YoeB is a bacterial endoribonuclease, the toxin of a toxin–antitoxin pair. The site considered here comprises its N-terminal strand and the neighbouring helices, and the binder is a 126-residue nanobody. All structures and binding outcomes described below are computed predictions, not measurements.

Target sequence: MKIVWDENAWDDYVWWQGQDRKILRRINALIQDIARNGNEGIGKPEPLKHGFQGYWSRRINDEHRLVYRTTGDEIRVAQCRYHYGR

Starting nanobody: EVQLVESGGGLVQPGGSLRLSCAASGFTFSSYGMSWVRQAPGKGLEWIGRISSKGTLNYNPSLKSLVTISRDNSKNTLYLQMNSLRAEDTATYYCARESLIVEIYFDGPLDPYDYWGQGTTVTVSS

Co-folded model of the target and the binder:
């Protein structure tokens, strides 16, 4: 199984590496759970609407979400940071 | 073939400065994000920072005041400027290419780097 990062999602991931490695570990755990269990599992999986049809979210914490889509043997990550500092 | 070759390492006195280079070949350098990572003797890997294909910089907060990362796409070269060096900065310094497609192993780490250089050694000593 492969992770395919949107470039913006990868920028989010690296941003967390420079900010809070605990959040990075949570994101990694969510990705592993998606690989094992698909759209069921930890972090309150929810399907998305409004131009994100076919995408799902998992809760990183109160403020941040992992947005992803599963297709075949790929997990496509669209973002992993909810607008920090609003 | 993808190659990354670090250079510029050597012996430097405490308080000194050093600029490391990473020469890239075998791929479209301007299309990839790049990272610097170091490993002190007997220690694990420590991420220093990165620069994206578009020039966005991110640094390890504990090293942010000591380092500056840049790239020159016309020369296919990544740079690491280090200042005010201390004995604790003694390490092998690696450049690595970021990958947007990463293989997942159920019991393994997520490894975002598909190619690594051989490293260049920096020794900070009197």

Numbering is sequential along each chain rather than by an antibody scheme, and residues belong to the nanobody unless assigned to the target, YoeB. In the starting model, CDR3 pairs with the target strand through backbone hydrogen bonds, while CDR2 and the framework meet the helix bearing target Val14. Each mutant is made from, and compared with, the best design so far, the incumbent.

## Mutant E98F

The predicted effect of E98F is unfavorable for binding. Glu98, in CDR3, lies against target Trp10 and hydrogen bonds to it. Phenylalanine is bulkier and cannot accept that bond, which may explain the loss, although the mutant yields no reliable pose.

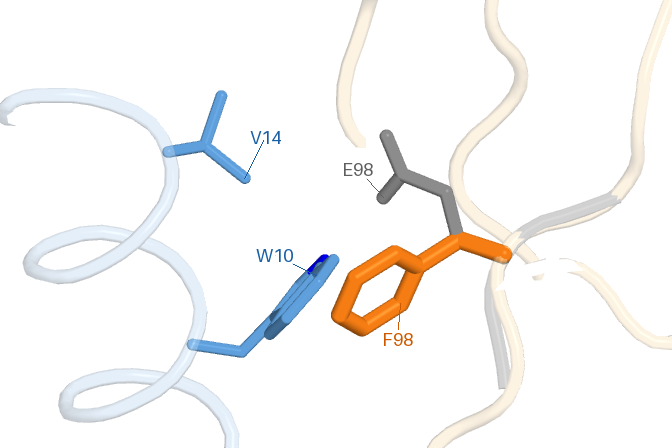
E98F overlaid on the incumbent's pose, with the old side chain in gray, the new one in orange and target Trp10 and Val14 in blue. Each close-up shows one of several predicted models, with close polar atoms joined by dashes; the discussion ignores those that don't recur across predictions.

## Mutant L100M

L100M is predicted to make the nanobody a less potent binder. Leu100, in CDR3, pairs its backbone with target Trp5 and rests against target Trp5 and Trp10. The mutant cannot be placed with confidence, but branched leucine plausibly fits these rings better than the longer, more flexible methionine.

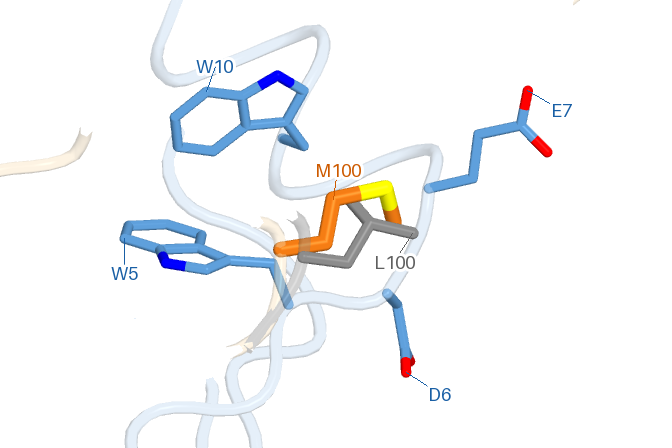
L100M beside target Trp5, Asp6, Glu7 and Trp10.

## Mutant I101W

The modelled affinity of I101W trails that of the incumbent. Ile101 sits in the paired stretch of CDR3, touching target Lys2 and Val4. Its β-branched side chain suits an extended backbone, and an indole may be too large here, though the mutant's pose is uncertain.

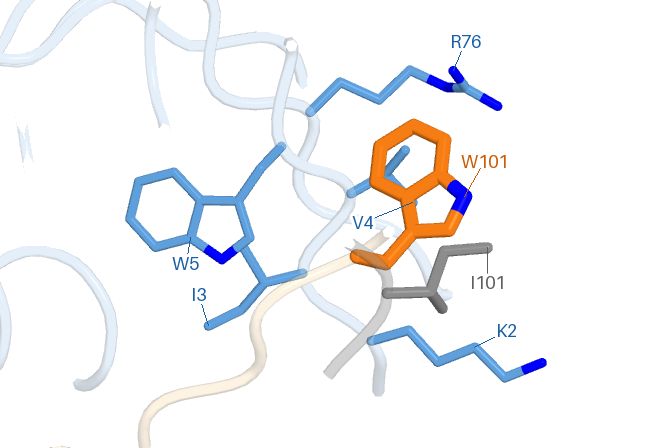
I101W overlaid on the incumbent's pose, near target Lys2, Ile3, Val4, Trp5 and Arg76.

## Mutant R50E

Of the incumbent and the R50E mutant, the better predicted binder is by far the incumbent. Arg50, in CDR2, forms a salt bridge with target Asp11 and leans on target Val14. No dependable pose emerges for the mutant, but a carboxylate here would probably repel that aspartate.

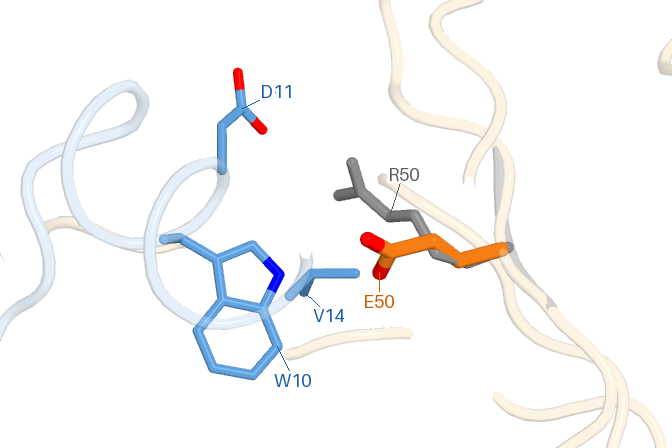
R50E overlaid on the incumbent's pose, near target Trp10, Asp11 and Val14.

## Mutant R50N

The R50N mutant's computed grip on YoeB is tighter than before. Asn50 keeps the contact with target Val14 and gives up the salt bridge to target Asp11, which is evidently dispensable. A compact, neutral amide may sit against this helix more easily than arginine, without the repulsion expected of glutamate. R50N is carried forward.

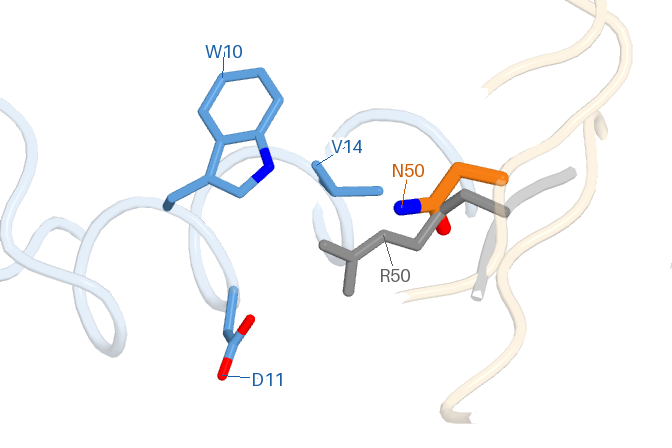
R50N beside target Trp10, Asp11 and Val14.

## Mutant F106P

As a result of F106P, predicted affinity increases. Like the phenylalanine it replaces in CDR3, Pro106 lies against target Ala35 and Arg36, and its backbone now also hydrogen bonds to that arginine. Proline restricts backbone rotation and may hold the loop in a shape suited to this bond. The incumbent becomes R50N/F106P.

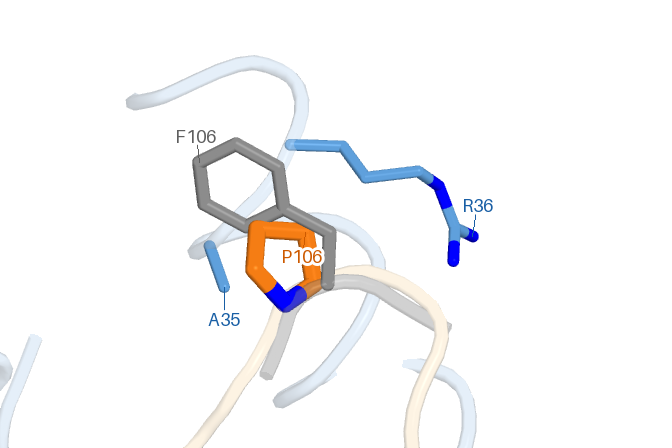
F106P beside target Ala35 and Arg36.

## Mutant L100K

The computed effect of L100K is strongly unfavorable for binding. The mutant has no trustworthy pose. Lysine would bring a charge to where leucine covers target Trp5 and Trp10, probably sacrificing nonpolar packing while paying to shed its water.

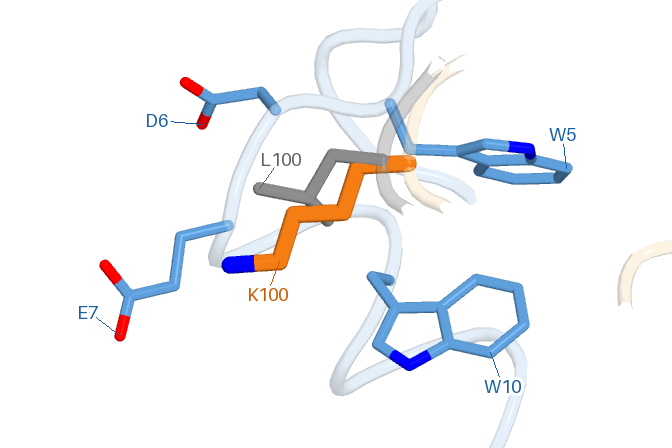
L100K beside target Trp5, Asp6, Glu7 and Trp10.

## Mutant Y113W

Y113W is expected to render the nanobody less potent at binding YoeB. Either ring at this CDR3 position only grazes target Gln17. Elsewhere, Val102 loses its packing against target Ile3, and Pro106 against target Ala35 and Arg36, so the larger ring may act indirectly by shifting the loop.

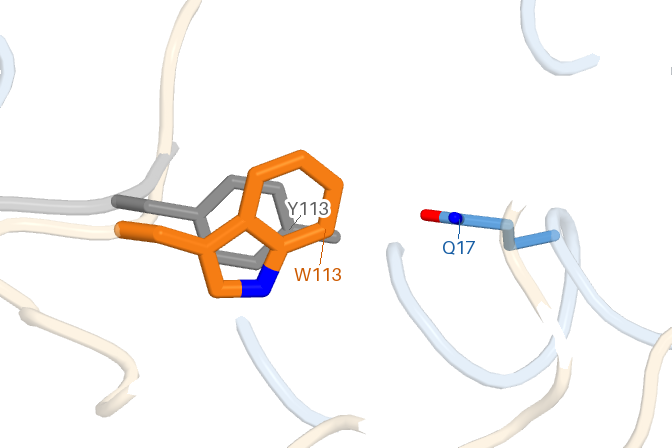
Y113W beside target Gln17.

## Mutant L100H

The affinity predicted for L100H falls far below that of the incumbent. His100 retains the backbone bond to target Trp5 and the contact with target Trp10, but no longer packs against the former. Pro106 leaves target Ala35, while Lys54 gains a salt bridge to target Glu7. A flat, polar imidazole seems a poor substitute for leucine, even with its backbone still paired.

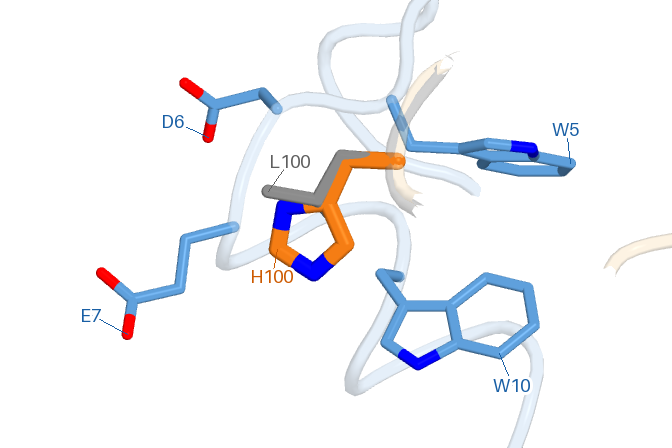
L100H beside target Trp5, Asp6, Glu7 and Trp10.

## Mutant L100R

Between the incumbent and L100R, the predictions favor the incumbent. Arg100 preserves leucine's contacts, reaches target Glu7 and adds a hydrogen bond to the backbone of target Trp5. Again Lys54 bridges to target Glu7 and Pro106 loses target Ala35. The added contacts may offset only part of the cost of placing a charge on this aromatic patch.

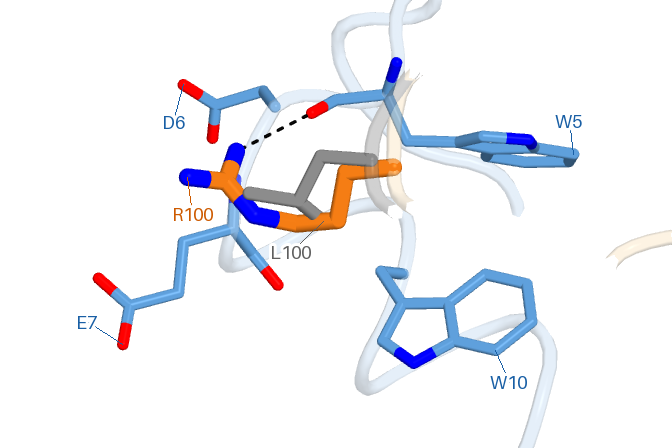
L100R beside target Trp5, Asp6, Glu7 and Trp10.

## Mutant L100P

The L100P mutant's modelled hold on the target is much looser than the incumbent's. Its placement is unresolved, but proline lacks an amide hydrogen and fits poorly in a paired strand. It would probably disrupt the backbone pairing that leucine makes with target Trp5.

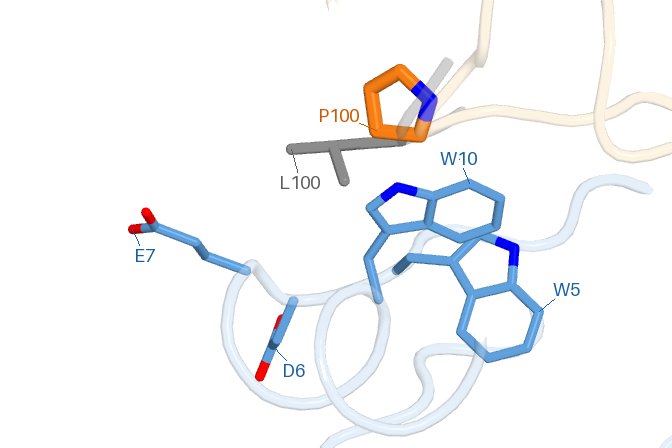
L100P beside target Trp5, Asp6, Glu7 and Trp10.

## Mutant E98V

With E98V, computed affinity decreases. Val98 still touches target Trp10 but cannot hydrogen bond to it, and Val102 loses its packing against target Ile3. New contacts from Trp47 to target Val14, and from Ser53 and Leu100 to target Glu7, do not compensate. As with E98F, the result suggests that glutamate's hydrogen bond matters.

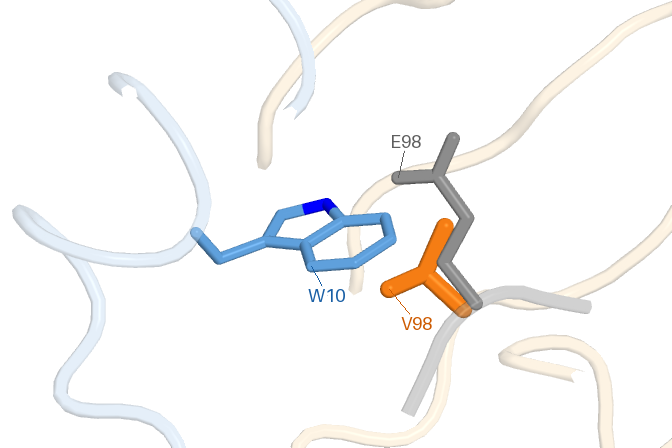
E98V beside target Trp10.

## Mutant N58F

N58F is predicted to be highly unfavorable for binding. Asn58, in CDR2, touches target Val14, and phenylalanine extends that contact to target Trp15. Trp47 gains target Val14 and Lys54 bridges to target Glu7, while Val102 stops packing against target Ile3. These contacts do not readily explain so large a loss.

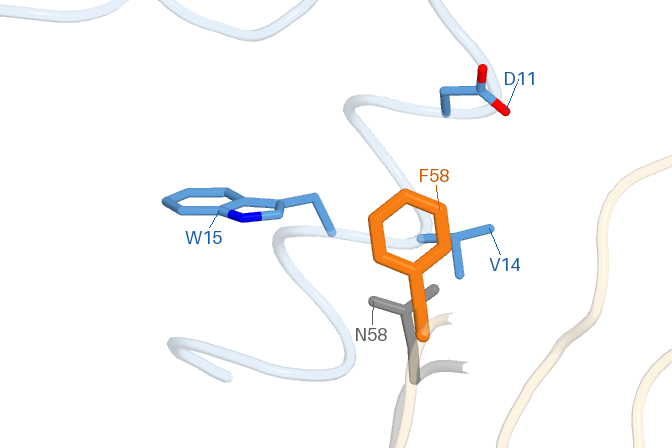
N58F beside target Asp11, Val14 and Trp15.

## Mutant E98Y

E98Y is expected to leave the nanobody a far less potent binder than the incumbent. No convincing pose is obtained. Tyrosine can form hydrogen bonds, but its bulky ring probably cannot present the hydroxyl where glutamate meets target Trp10.

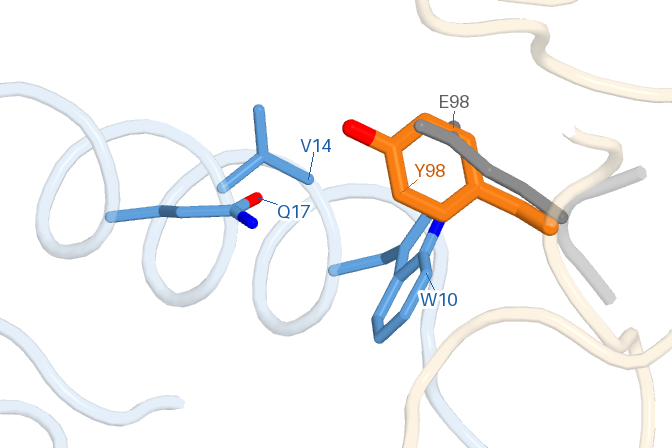
E98Y beside target Trp10, Val14 and Gln17.

## Mutant S99E

The computed affinity of S99E lags far behind that of the incumbent. Serine and glutamate alike merely brush target Trp5 from this CDR3 position. Packing of Val102 against target Ile3 and of Pro106 against target Ala35 disappears, while Trp47 gains target Val14 and Lys54 bridges to target Glu7. The local contact offers no explanation, though a longer, charged side chain next to Glu98 may distort the loop.

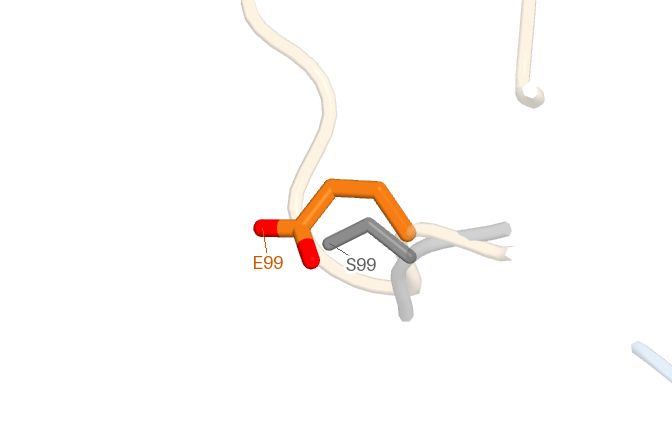
S99E, with no target residue near enough to be drawn.

## Mutant P109A

Of the incumbent and P109A, neither is clearly the better predicted binder. Pro109, in CDR3, only skims target Gln32, and alanine makes no persistent contact. Pro106 loses its packing against target Ala35 and Arg36, and Gly108 its backbone bond to target Gln32, while Trp47 gains target Val14. These shifts appear to have little net effect, and the incumbent is retained.

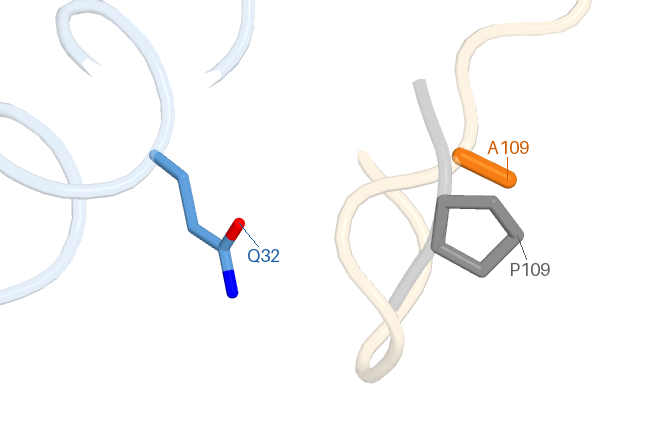
P109A beside target Gln32.

## Mutant P112W

The P112W mutant's predicted grip on YoeB is tighter than before. Pro112, in CDR3, touches only target Trp10, whereas tryptophan also reaches target Ile3, Trp5, Tyr13 and Ile31 and hydrogen bonds to the tyrosine. The indole appears to fill a hydrophobic hollow between strand and helices.

Val102 and Leu110 both cease to pack against target Ile3. In exchange, Leu100 meets target Glu7, Glu103 meets target Met1, and the Pro106 backbone bonds to target Gln32. The change is kept.

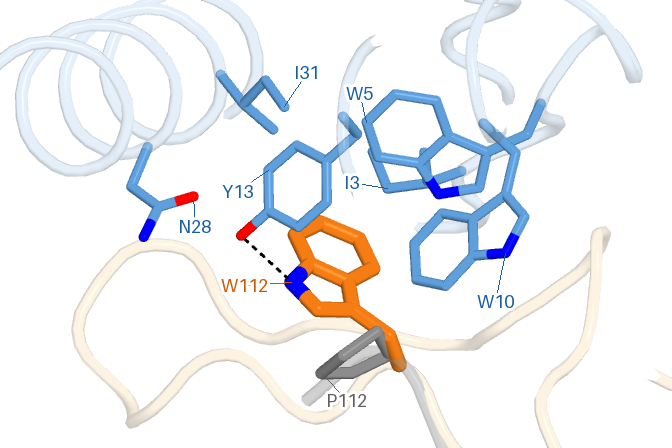
P112W among target Ile3, Trp5, Trp10, Tyr13, Asn28 and Ile31.

## What YoeB asks of a binder

The best design overall is R50N/F106P/P112W. It is predicted to bind far better than the starting nanobody, and its interface is modelled with confidence.

Final nanobody: EVQLVESGGGLVQPGGSLRLSCAASGFTFSSYGMSWVRQAPGKGLEWIGNISSKGTLNYNPSLKSLVTISRDNSKNTLYLQMNSLRAEDTATYYCARESLIVEIYPDGPLDWYDYWGQGTTVTVSS

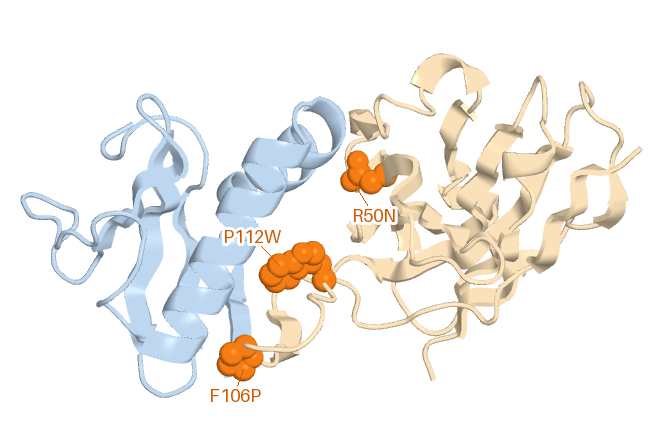
The final complex, with YoeB in pale blue, the nanobody in pale orange and the side chains of R50N/F106P/P112W as orange spheres.

The predictions favor a CDR3 that pairs with the target's N-terminal strand, joining the backbones of Leu100, Val102 and Ile104 to target Trp5, Ile3 and Met1, respectively. Around target Trp10, they favor glutamate at 98 as a hydrogen-bond acceptor, leucine at 100 for nonpolar packing, and a large tryptophan ring at 112. Proline at 106 suits the helix bearing target Gln32 and Arg36, where Asp107 adds a salt bridge and Gly108 a backbone bond. Over target Val14, small neutral asparagines are preferred at 50 and 58, alongside framework Trp47.

The same predictions argue against a negative charge at 50, aromatic or nonpolar replacements at 98, and charged, polar or proline residues at 100, where even methionine falls short. They also disfavor added bulk at 58 and 101. Positions with little target contact still need care: alanine is tolerated at 109, but glutamate at 99 and tryptophan at 113 both lower predicted affinity.